# A helical minibinder against a YdeI/OmpD-like protein

The target is a bacteriocin resistance YdeI/OmpD-like protein from *Terracoccus luteus*, possibly a single domain of it. Its site is a face of β-strands and the adjoining loops, which the 92-residue starting binder covered with its second and third helices. All structures and binding effects described here were computed, and none was measured.

Target sequence: MRFTGELLATGGTTTGFEVPDPVVEALGGGGRPKVAVTVDGYRFRTSIARMGGRYLLGVSGQRRAESGMTAGSTYEVDLELDAAPREVQLPAELDEALVADADARTYFDSLSHSRRSRLALSVDGAKAEATRRRRVDAVMTALRERSVP

Starting binder: SEEEDAALIAALEEAFEISAKYLEKLRKKKGISRALRREVRRSMRELKGFRKEFKELPPEEKAEFAEEGLFVLHINIEDLKRLLAEEARRNQ

This is the structural model for those sequences.
């Protein structure tokens, strides 16, 4: 996803972008997406924070120094979801089910860390194989129906 | 440096407290619209989640997170000041 935005300055030394609502929606990463950001060939990883009805992406001073970005200038900002979901370890059975269903996998990846962890733990918390399989089935049904609470 | 890192972390903690105070002032205001009240409650939950994320970070990641987070909170504090001023004017 791409947008054009001004690098805003606050407090004299802190900077960042406001990300348009349609861009965040199109990313599909939920309310606090982890992203890879590219500006003029400079690439870094961060999160988009929702606060007070805005989506905001901070850019540290070190990142400005490395990239040459300056406050007040306008940039084309390219955003991709961070493809490495290292934060949640999936049980093998759930991972296999998600590999087999790309649409459900895409929706699962769009959920918050907390919700993804809860789904994984519902399977991991079961010791019996039959119970684990039933819980995988329940998770997949909820994902297909977009009914994760 | 460790001193600069500590200053960023302290600044973020202060910004968390300022944001929470302004949100609580708006929450307690009489006569605010139902839509604004819902937005304030959502913002209070968002702020709480942001503080929790910070607390759970490894120490070596806290300073850069704080610098990026200060941008977020500075924008939010400016918005909250504007909303409080608007509500004060409406009640006069």

The strands presented threonines, glycines and hydrophobic residues such as L8, M51 and L56, bordered by R32, R50, R54 and R63. Each candidate was made from, and compared with, the baseline, meaning the best design up to that point.

## The third helix and its flanks

The first candidate, E64D/H74K, was expected to be a much weaker binder. The binder's E64 had formed a hydrogen bond with target S60 and a salt bridge with R63, whereas the shorter aspartate only grazed R63. Lysine at 74 still rested on target T10 but lacked the histidine's hydrogen bonds to T10 and T14. Either loss could have contributed.

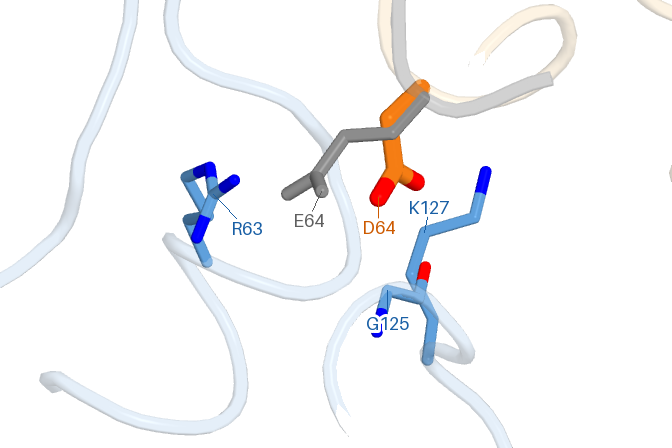
E64D near target R63, G125 and K127, with the old side chain gray, the new one orange and target residues blue. The close-ups each come from a single predicted structure, whose polar contacts are dashed; the description keeps to bonds found in a majority of the models.

E53K/F71L was also expected to reduce affinity sharply. In the baseline, binder E53 paired with target R32, while F71 lay across L8, T10, T14 to F17 and L56 to G58. No reliable binding arrangement emerged for this candidate. A positive charge facing R32 and a smaller side chain on the strands were both plausible causes.

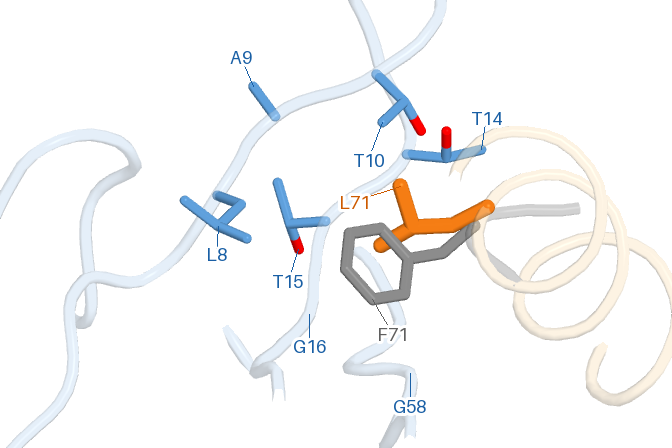
F71L overlaid on the earlier pose, among target L8, T10, T14, G16 and G58.

With E64D/H74D, expected affinity was about the same. Binder D74 kept the packing on target T10 and the hydrogen bond to T14. D64 gave up S60 and R63 but hydrogen-bonded to target H113 and S114. Neither original side chain was therefore indispensable, although the new bonds may have masked a cost.

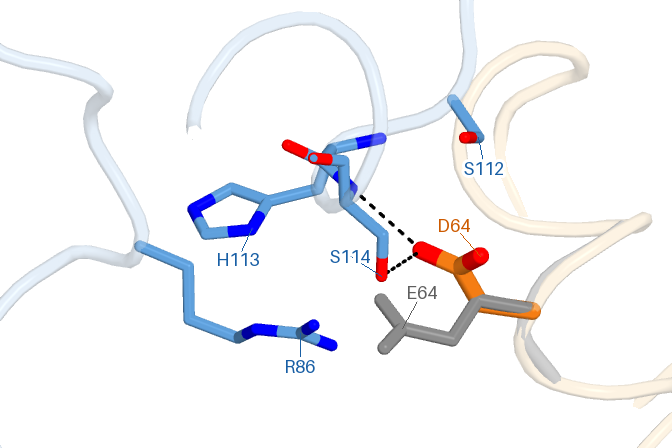
E64D beside target R86, S112, H113 and S114.

## The edges of the strand face

F50Q/L70M was expected to give a far weaker binder. On helix 2, F50 had packed against target R32 and M51, and glutamine retained only M51. On helix 3, methionine at 70 made only glancing contact with target T14, where leucine had packed. Binder F71 also lost touch with target F17. Replacing a broad ring with a polar chain may have loosened the fit, but that change was not tested alone.

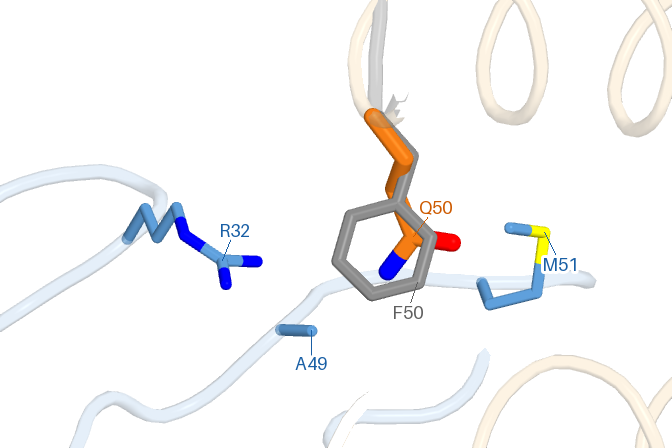
F50Q next to target R32, A49 and M51.

Little difference in affinity was expected from E53A/L70A. The alanines gave up the salt bridge to target R32 and the packing on T14, while binder F50 gained contact with target A49. Both lost contacts appeared dispensable here, which pointed tentatively to F50Q as the costlier change in the previous candidate.

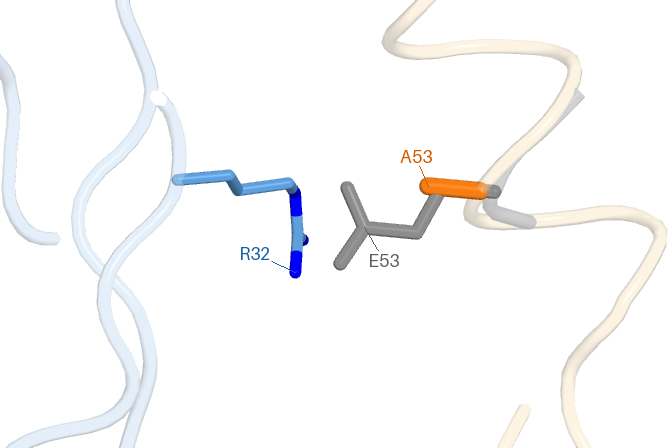
E53A opposite target R32.

For E64D/D79E, a large drop in affinity was expected. This time binder D64 found no lasting partner. D79 had formed a salt bridge with target R54, but the longer glutamate scarcely met it. Keeping a charge evidently did not guarantee keeping its pairing, though the two changes could not be weighed separately.

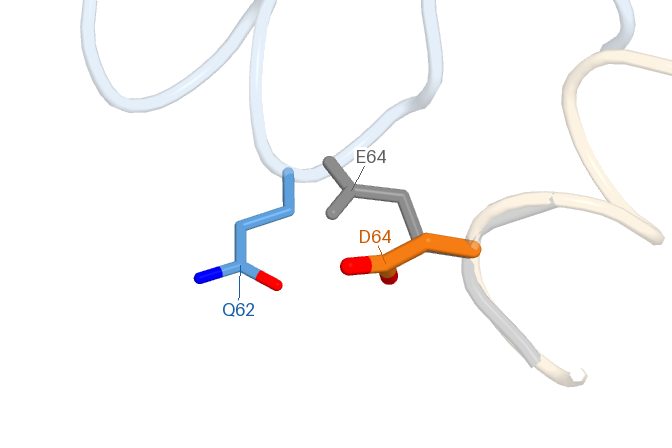
E64D near target Q62.

## The middle of the strand face

The E53L/V72L candidate was expected to bind much more weakly. Its pose was too uncertain to read contacts from. Binder V72 had sat against target A49, M51 and L56, and E53 had paired with R32. Since alanine at 53 had been tolerated, crowding by the larger leucine at 72 was a reasonable but unproven explanation.

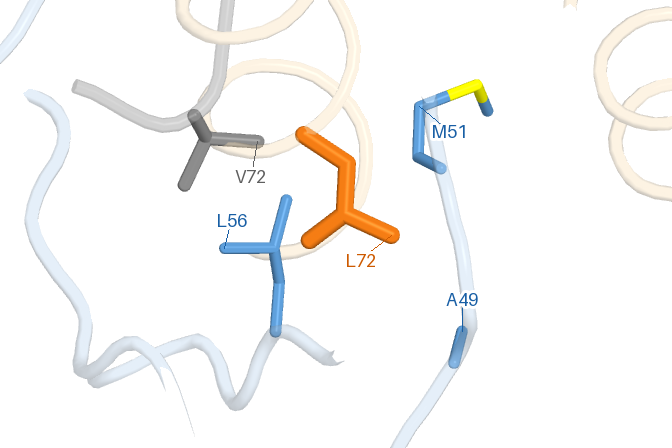
V72L with target A49, M51 and L56.

G69I/I75F was expected to enhance affinity, and it became the baseline. Phenylalanine at 75 kept the isoleucine's contacts with target T10, R54 and L56 and extended to L8, suggesting that the ring covered more hydrophobic surface. Isoleucine at 69 only brushed target R32 and A49, though replacing glycine can steady a helix.

The pose also shifted. Binder F50 reached target A49, E68 hydrogen-bonded to S47, and E46 lost its salt bridge with R50. Neither change could be credited alone, and both were carried forward.

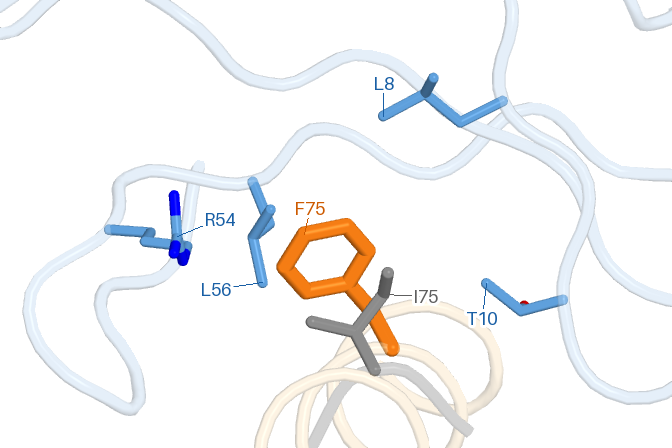
I75F among target L8, T10, R54 and L56.

Against this baseline, E67T/F71H was expected to be a much weaker binder. Threonine at 67 lost the glutamate's hydrogen bond to target S60 and its salt bridge to R63. The smaller, more polar histidine at 71 hydrogen-bonded to the target's G58 backbone but packed only on T14 and G58, leaving L8 and L56 among the residues it no longer reached.

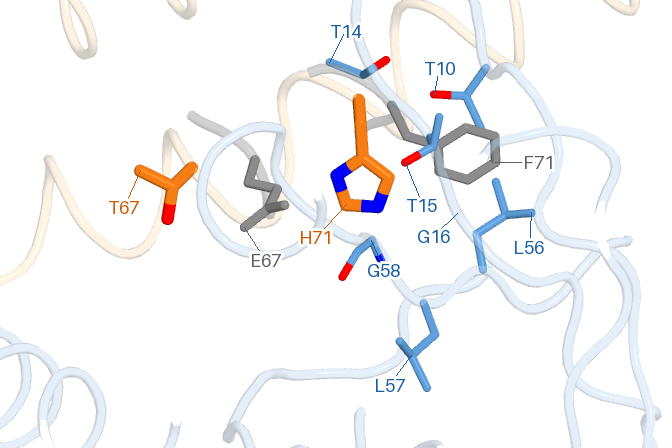
F71H and E67T, shown with target T10, T14, G16, L56 and G58.

E53D/F71N was likewise expected to reduce affinity greatly. The shortened acid at 53 no longer held target R32. Asparagine at 71 bonded to the target's T15 backbone, but its packing shrank to T14 and G58. A new salt bridge between binder E68 and target K34 was apparently too little to compensate.

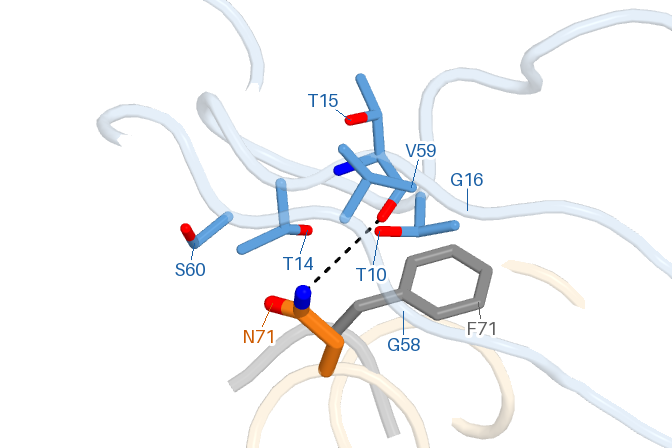
F71N near target T10, T14, T15, G16 and G58.

## The glycine loop, the strands and the periphery

E39R was expected to leave affinity roughly unchanged. On helix 2, the glutamate had hovered at the edge of target G52 and G53. Arginine packed on G52 and hydrogen-bonded to its backbone, but also brought a positive charge close to target R54. Repulsion may have cancelled the benefit of the closer fit.

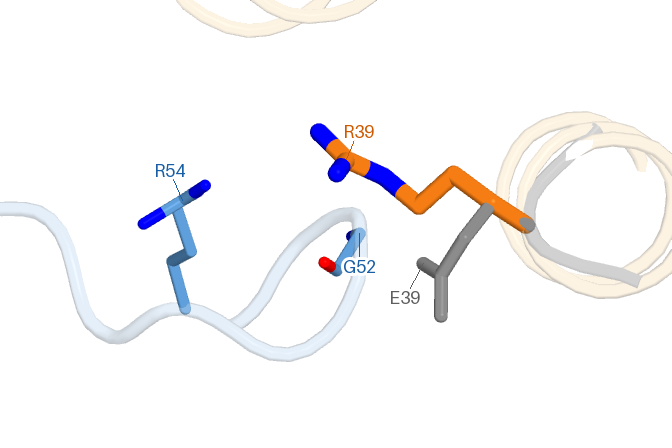
E39R beside target G52 and R54.

F71Y was expected to bind about as well as the baseline. Tyrosine preserved most of the ring's broad packing, losing target L8 but gaining F17, and added hydrogen bonds to the backbone of G16 and F17. Those bonds may only have repaid the cost of removing the hydroxyl from water. Phenylalanine stayed in the baseline.

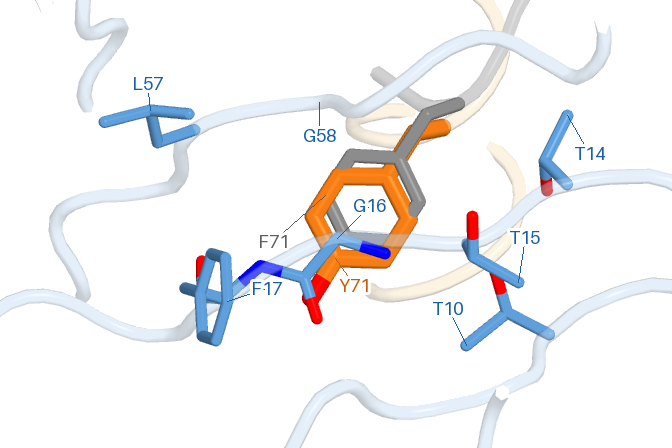
F71Y among target T10, T14 to F17, L57 and G58.

On its own, F71N was expected to make a far weaker binder. Asparagine again packed only on target T14 and G58 and bonded to the T15 backbone, while binder E78 lost its hydrogen bond to target G11. This change alone was thus enough to account for the E53D/F71N result. Together with the leucine, histidine and tyrosine variants, it suggested that this glycine-lined surface needed a large, flat ring more than a hydrogen bond.

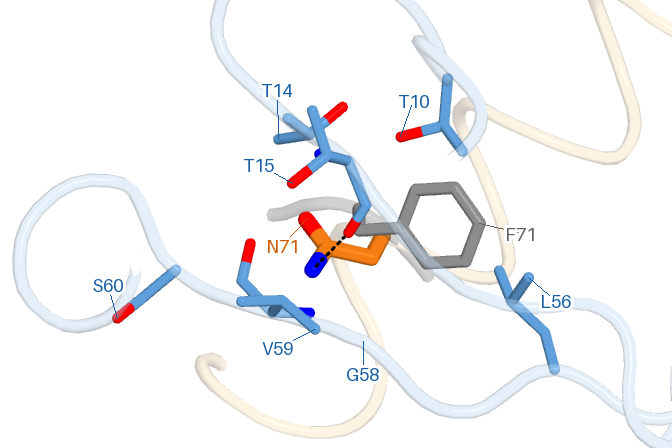
F71N with target T10, T14, T15, L56 and G58.

No appreciable shift in affinity was expected for E68S. The binder's glutamate had packed on target T46 and hydrogen-bonded to S47, whereas serine only skimmed these residues and G58. Such polar contacts at the rim probably added little over contact with water.

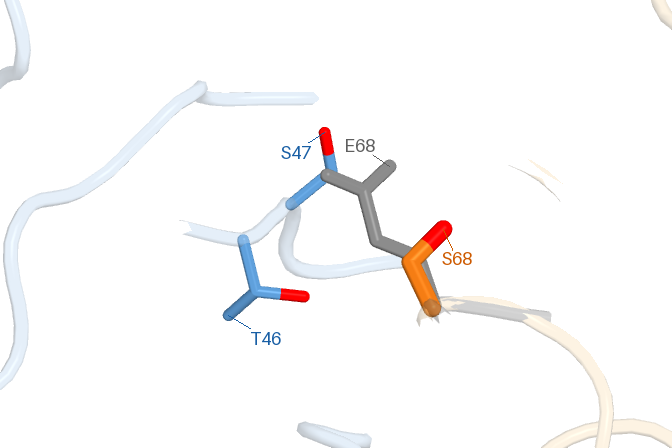
E68S next to target T46 and S47.

E56A was expected to be a similarly strong binder to the baseline. Neither glutamate nor alanine at this helix 2 position made a lasting contact with the target, so there was little to gain or lose directly.

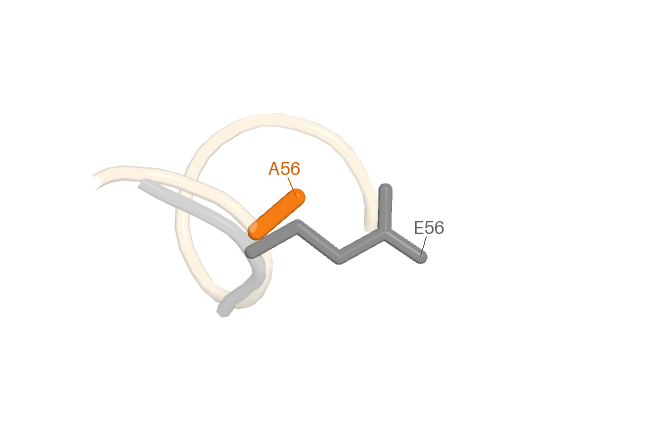
E56A, with no target residue near enough to be drawn.

E39L was expected to enhance affinity and was adopted as the baseline. Leucine packed on target G52, which glutamate had hardly reached, while binder R42 lost its own contact with that glycine. Arginine at 39 had also packed there, without a predicted gain. The comparison suggested that the loop suited a nonpolar side chain that covered it without placing a positive charge near target R54.

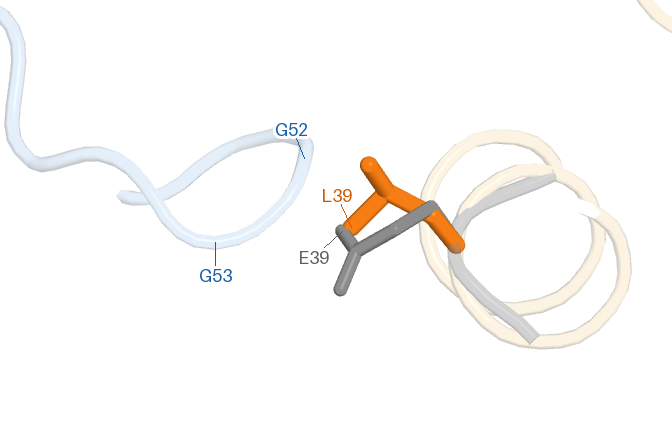
E39L beside target G52 and G53.

## The overall design

The best design carried E39L/G69I/I75F. It was expected to be a much stronger binder than the starting design, and its interface was predicted with confidence.

Final binder: SEEEDAALIAALEEAFEISAKYLEKLRKKKGISRALRRLVRRSMRELKGFRKEFKELPPEEKAEFAEEILFVLHFNIEDLKRLLAEEARRNQ

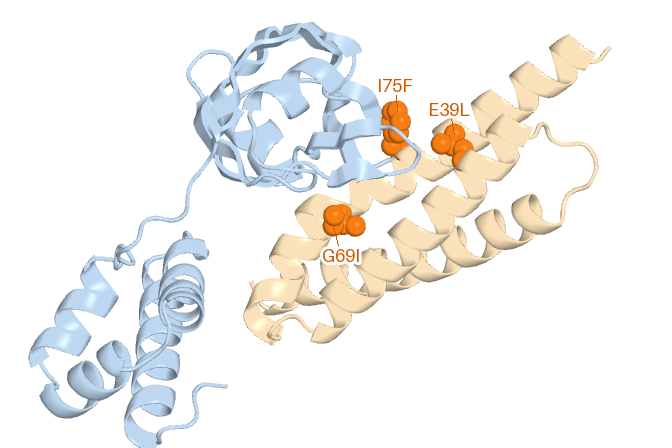
The whole final complex, with the target pale blue, the binder pale orange and the side chains that differ from the start as orange spheres.

## What the target wants

The predictions favored a hydrophobic core centred on a large aromatic ring at binder position 71, either phenylalanine or tyrosine, spread across the target strands around G16 and G58. Beside it, they favored F75 over target L8, T10, R54 and L56, introduced together with I69. Leucine was preferred at 39, against the G52 loop. Binder F50 and V72 covered target A49 and M51 and appeared worth keeping, as did the D79 salt bridge to R54, though these positions were only ever changed in pairs.

The rim was more forgiving. Serine at 68 and alanine at 56 were tolerated singly, and alanines at 53 and 70 were tolerated together. Position 74 accepted histidine or, alongside D64, aspartate, each hydrogen-bonding to target T14.

The predictions argued most clearly against a small polar side chain at 71, even one that gained a hydrogen bond. More tentatively, they discouraged extra bulk at 72, a polar replacement at 50, and new positive charges near the target's arginines.